# Mutating a minibinder against nucleoid-associated protein LL0120

A phenylalanine at the very end of the chain marks one edge of a methionine-rich, largely helical site on nucleoid-associated protein LL0120 from Lactococcus lactis. The starting design, a 94-residue minibinder, met this site mainly with helices 2 and 4. All structures and outcomes here were computed, and none was measured.

Target sequence: MMNMQSMMKQAQKLQKQMQVSQEEIANTTFVGKSAQDLVTVEFSGDRTLKSLDIKPDVIDPEDPETLQDMVTDAVNDALSQIEKVTEQKLGKFTKGLPF

Starting design: SGYLEALEEAIEEAEEAIENEEDLSDVQIAALVMFMVEIMKELAKEGIEFPISDEDLEDILEELIKRVKDEFLKRFLKALVKKGFEYVEEKRNQ

This is the structural model for those sequences.
Amino acid sequence: MMNMQSMMKQAQKLQKQMQVSQEEIANTTFVGKSAQDLVTVEFSGDRTLKSLDIKPDVIDPEDPETLQDMVTDAVNDALSQIEKVTEQKLGKFTKGLPF
Amino acid sequence: SGYLEALEEAIEEAEEAIENEEDLSDVQIAALVMFMVEIMKELAKEGIEFPISDEDLEDILEELIKRVKDEFLKRFLKALVKKGFEYVEEKRNQ
Repeated sequence: MMNMQSMMKQAQKLQKQMQVSQEEIANTTFVGKSAQDLVTVEFSGDRTLKSLDIKPDVIDPEDPETLQDMVTDAVNDALSQIEKVTEQKLGKFTKGLPF
Repeated sequence: SGYLEALEEAIEEAEEAIENEEDLSDVQIAALVMFMVEIMKELAKEGIEFPISDEDLEDILEELIKRVKDEFLKRFLKALVKKGFEYVEEKRNQ
């Protein structure tokens, strides 16, 4: 097991398995929400925004900052979930190492 | 031991690739990093010193990893190196 040809074979297998995990993430929809569900976003795991829903109650021309904050919160909520799942799947590969 | 010579050769290969700006594939880099970390673990088990400082060895591994194109693989290799040095430190303190 301590030669480059054997290690190349292991690296190739690892890369293939990682591609499967990345596809699983990319095919998952992540829902991010602001406070009180006034803004909802859907992302695919490849970080593509699929939908944005804004409740009329948060649309106020005299207070655009509240809408901006809630959209930001919803987006960051979805991206945080993607990152957590990504870390979980990566962790399975690192736990599979003989340490 | 044979492990010490194997790490020396891997270091030379890595340094040459870095210096010559060789276009190594992600799989080639992963194999080299994984190979080096495995040897580091064996040397630590046997209480044999590395042929270069830990800092220099880590720098070489990090420079190789910077060239990885796949972000998921890059993150994995960074974690592998970190766990590798944690293992080495643990063995040296036994």

## 1. Phe76Tyr

Binder Phe76, on helix 4, lay against target Leu14, Met18, Phe93, Thr94 and Leu97. Tyrosine gave a slight predicted gain and was carried forward. Its ring kept the same partners, so the contacts did not explain the difference.

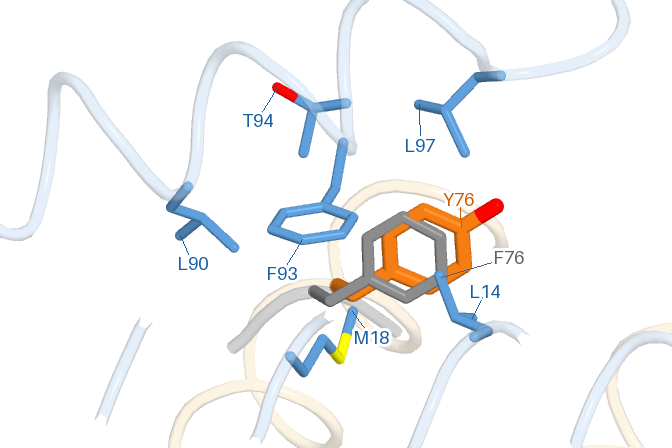
Phe76Tyr, with the old side chain gray, the new one orange, and target residues including Leu14, Met18 and Phe93 blue. The close-ups each come from a single predicted structure, whose polar contacts are dashed; a bond that most other predictions lack is treated as absent in the text.

## 2. Glu38Tyr

In the best design so far, Glu38 on helix 2 touched target Met7. The prediction hardly moved with tyrosine, which was not kept. Tyr38 contacted target Met2 and Met7 and hydrogen-bonded to the Met2 backbone, but binder Lys41, Lys83 and Tyr87 lost contacts with the target's tail, perhaps cancelling the benefit.

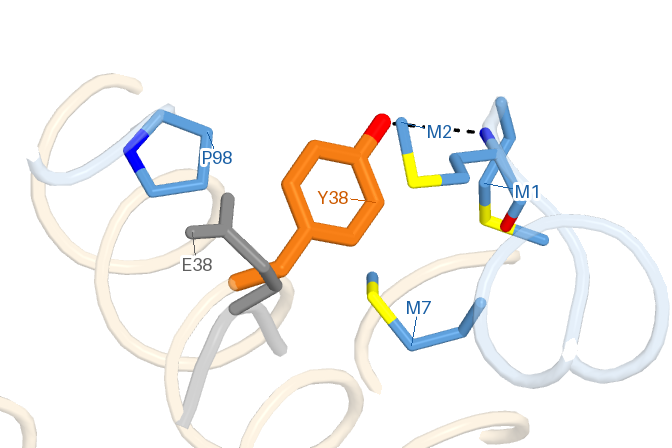
Glu38Tyr beside target Met1, Met2, Met7 and Pro98.

## 3. Leu80Met

Leu80, on binder helix 4, rested against target Leu97 and Phe99. Methionine brought neither a predicted gain nor a loss, so leucine stayed. Met80 held only Leu97, while new contacts from binder Ala79 and Lys83 to target Thr94 may have compensated.

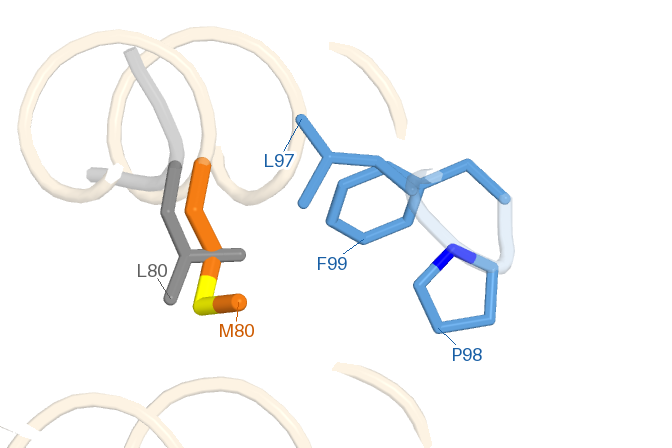
Leu80Met with target Leu97, Pro98 and Phe99.

## 4. Tyr3Trp

Tyr3, on helix 1, had no consistent target contact in the best design so far. Tryptophan left the prediction about level and was set aside. It reached target Met2, probably too peripheral a contact to matter much, and binder Arg75 lost a salt bridge to target Glu87.

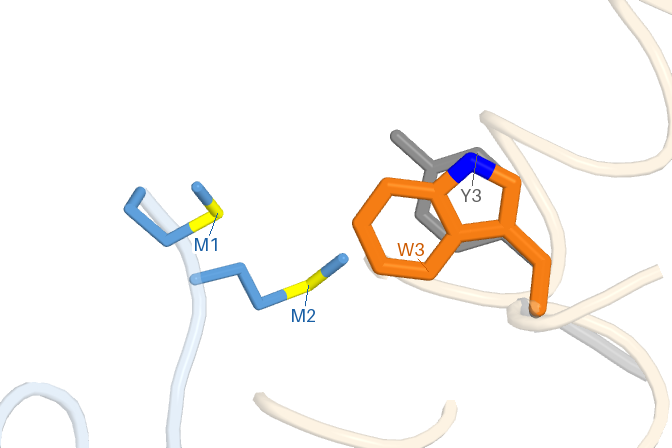
Tyr3Trp near target Met1 and Met2.

## 5. Ala30Lys

Ala30, on binder helix 2, only grazed target Ala11. Lysine caused a large predicted loss and was dropped. The binder could no longer be placed reliably, so no new contacts could be read. A plausible cause was the cost of burying a charge against a mostly nonpolar stretch of target helix.

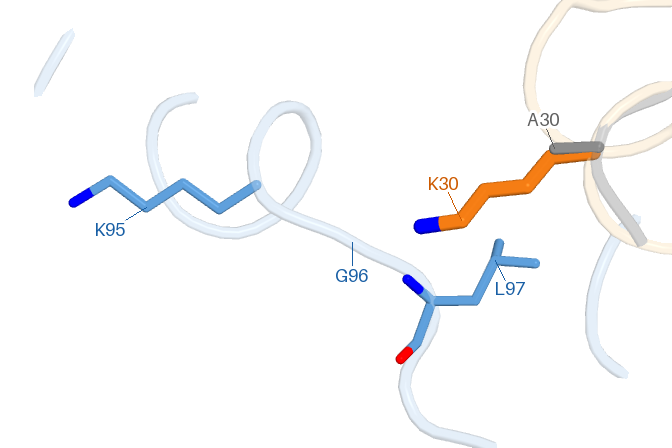
Ala30Lys, with the old binder laid onto the new pose, near target Lys95, Gly96 and Leu97.

## 6. Gln28Glu/Ala30Leu/Leu73Met/Tyr76Phe

On binder helix 2, Gln28 touched target Met8 and Ala30 brushed Ala11. On helix 4, Leu73 met target Met18, and Tyr76 occupied the patch around Leu14 and Phe93. Together the four mutations produced a predicted gain, making this the best design so far.

Leu30 now lay against target Ala11 and Leu14, and Met73 added target Gln15, while Glu28 and the restored Phe76 kept their positions' partners. Binder Met34 traded target Gln10 for Leu14, and binder Lys83 hydrogen-bonded to the target's Thr94 backbone. Fuller nonpolar packing probably helped, though no single mutation could be credited.

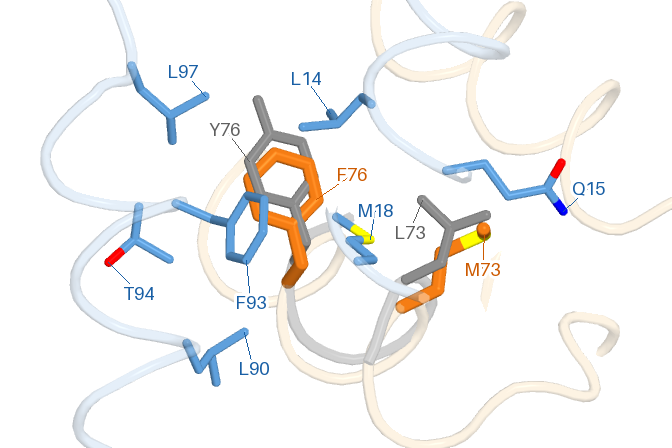
Tyr76Phe and Leu73Met among target residues including Leu14, Gln15, Met18 and Phe93.

## 7. Met34Ile

Met34, on binder helix 2, spanned target Met7, Ala11 and Leu14. Isoleucine made no appreciable difference to the prediction, and methionine remained. The shorter, branched side chain reached only Met7, suggesting that the other contacts were dispensable with binder Leu30 covering the same residues.

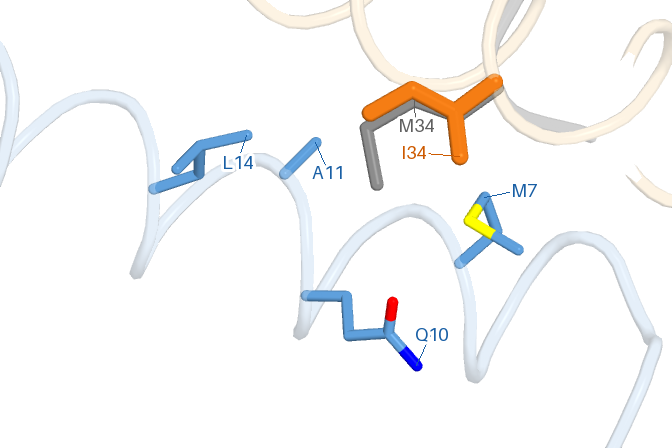
Met34Ile facing target Met7, Gln10, Ala11 and Leu14.

## 8. Tyr87Leu

Binder Tyr87, on helix 4, leaned on target Phe99. The leucine variant was predicted to be about equal and was not adopted. Leu87 still touched Phe99, so this contact apparently did not need an aromatic ring.

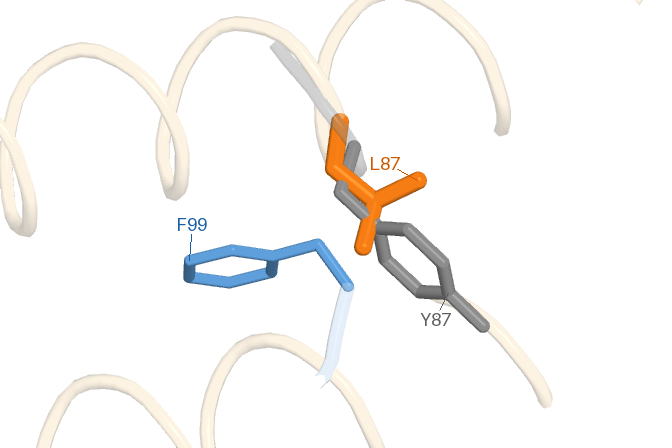
Tyr87Leu next to target Phe99.

## 9. Leu30Trp

Binder Leu30 sat against target Ala11 and Leu14. A large predicted loss followed its replacement by tryptophan, and leucine was retained.

Trp30 touched more of the target, adding Gln15 and Met18. However, binder Val27 lost target Ala11 and Gln12, binder Leu32 lost target Met4, and binder Arg75 came near the like charge of target Arg47. The bulky ring probably shifted the whole fit.

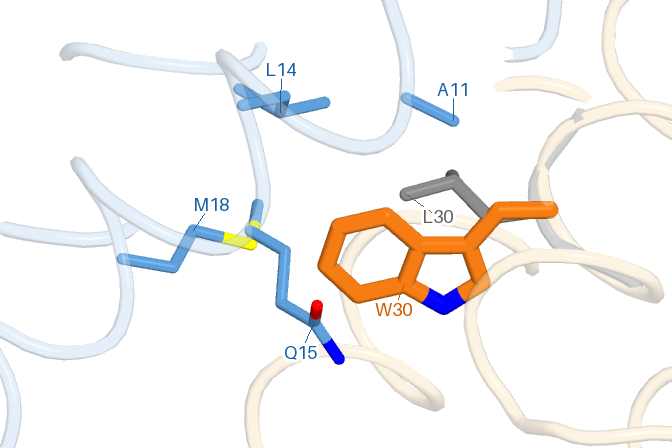
Leu30Trp against target Ala11, Leu14, Gln15 and Met18.

## 10. Asp70Asn

Asp70, in the binder loop before helix 4, hydrogen-bonded to target Gln22. Asparagine led to a predicted loss and was discarded. The bond survived, while binder Val37 lost target Phe99 and binder Lys83 gained target Leu97. The contacts gave no clear explanation, though a charged carboxylate may accept that hydrogen bond better than a neutral amide.

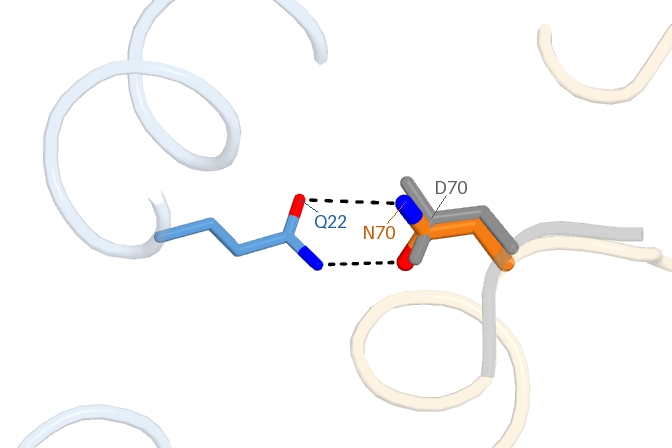
Asp70Asn beside target Gln22.

## 11. Ser25Thr/Asp70Asn/Arg75Glu/Lys83Glu

In the binder's loops, Ser25 had no lasting target contact and Asp70 bonded to target Gln22. On helix 4, Arg75 formed a salt bridge with target Glu83 and touched Leu90, while binder Lys83 engaged the target's Thr94 backbone and Phe99. The combination came out as a predicted loss and was not kept.

Thr25 stayed clear of the target and Asn70 kept its bond. Glu75 lost the salt bridge and scarcely reached Leu90, binder Glu83 disengaged, and binder Val37 and Lys41 let go of the target's tail. Added negative charge near target Glu83 and Glu87 was a likely factor, but the individual effects were not separable.

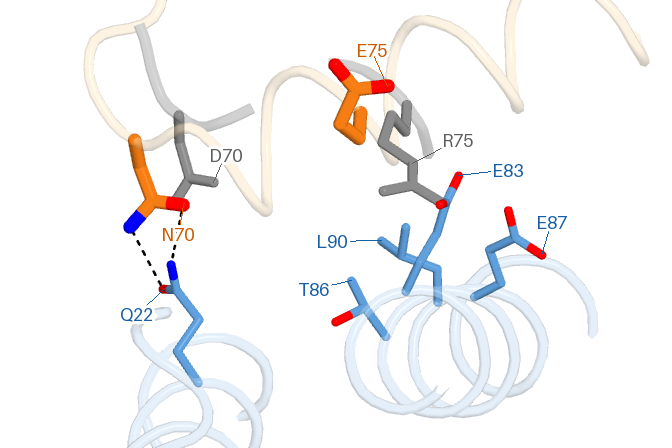
Arg75Glu and Asp70Asn with target Gln22, Glu83, Thr86, Glu87 and Leu90.

## 12. Arg75Met

Here binder Arg75, the partner of target Glu83 and Leu90, was changed alone. The result was a predicted loss, so arginine stayed. Met75 preserved the Leu90 contact but could not form the salt bridge, which pointed to the charge as the useful feature.

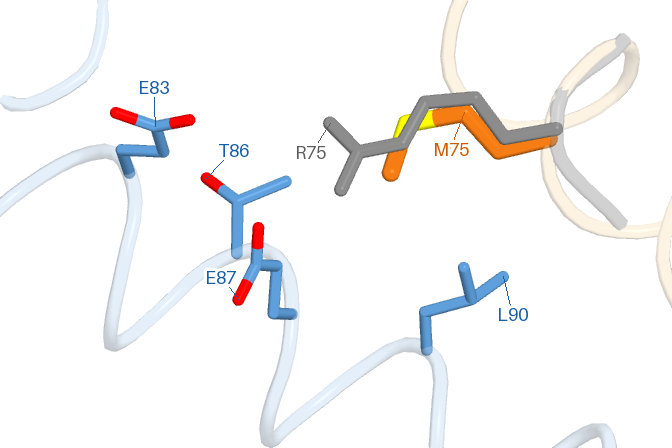
Arg75Met opposite target Glu83, Thr86, Glu87 and Leu90.

## 13. Leu30Ala/Phe35Tyr/Glu38Tyr/Tyr87Phe

On binder helix 2, Leu30 contacted target Ala11 and Leu14, Phe35 covered target Met2, Asn3, Met4 and Met7, and Glu38 touched Met2. Binder Tyr87 met target Phe99. No net predicted gain or loss emerged, and the best design so far stood.

Tyr38 bonded to the target's Met2 backbone and touched Met2, Met7 and Phe99. Meanwhile Ala30 only skimmed Ala11, Tyr35 lacked the Met2 contact, and Phe87 had no stable partner. Opposing effects may have balanced out.

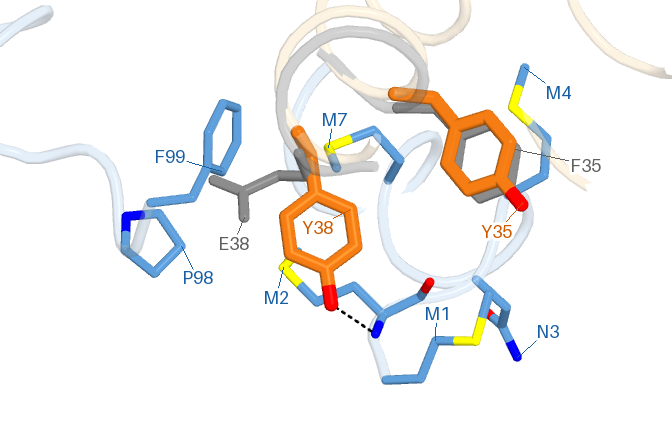
Phe35Tyr and Glu38Tyr among target residues including Met2, Met4, Met7 and Phe99.

## 14. Glu38Tyr

Binder Glu38, touching target Met2, was again mutated alone, now on the background of variant 6. This time tyrosine yielded a predicted gain and was kept.

Tyr38 hydrogen-bonded to the target's Met2 backbone and lay against Met2, Met7 and Phe99. Binder Met34 and Lys41 also made new contacts with Phe99, although binder Val27, Ala31 and Val37 gave up some packing. Unlike in variant 2, the ring bridged both ends of the target chain, which may explain the different outcome. The same bridge in variant 13 was presumably offset by the accompanying mutations.

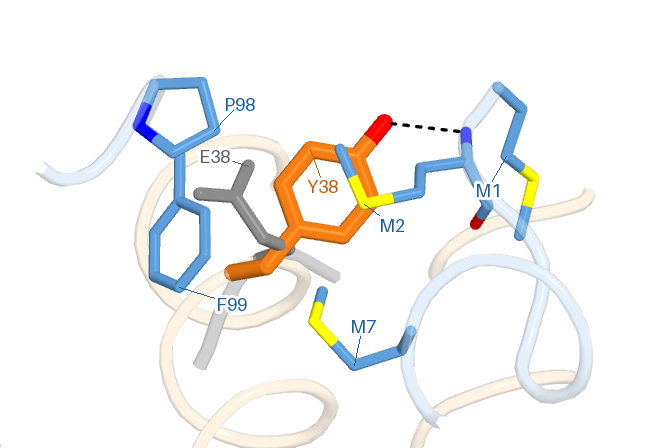
Glu38Tyr with target Met1, Met2, Met7, Pro98 and Phe99.

## The final design

Variant 14 was the best overall, a large predicted gain over the start, with a confidently modelled interface. It carried Gln28Glu/Ala30Leu/Glu38Tyr/Leu73Met.

Final sequence: SGYLEALEEAIEEAEEAIENEEDLSDVEILALVMFMVYIMKELAKEGIEFPISDEDLEDILEELIKRVKDEFMKRFLKALVKKGFEYVEEKRNQ

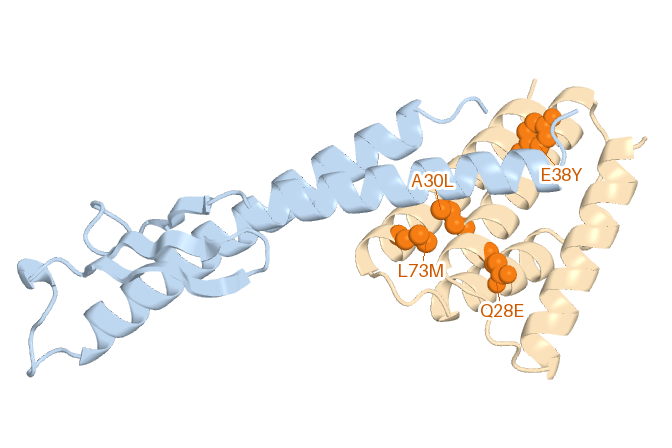
The final complex, with the target pale blue, the binder pale orange, and side chains that differ from the start as orange spheres.

## What this target wants

The predictions favored a broad nonpolar face. On binder helix 4, that meant aromatic rings at 72 and 76 against target Met18 and Phe93, with phenylalanine or tyrosine serving at 76. On helix 2, it meant a medium-sized hydrophobic residue such as leucine at 30, Phe35 over target Met4 and Met7, and tyrosine at 38 where it could reach both target Met2 and Phe99.

Around this core, the predictions preferred aspartate at binder position 70, facing target Gln22, and a positive arginine at 75, facing target Glu83 and Glu87. Binder positions 3, 34, 80 and 87 tolerated the hydrophobic swaps tried. The changes to avoid were removing the charge at 70 or 75 and, above all, placing a charged or very bulky side chain at 30.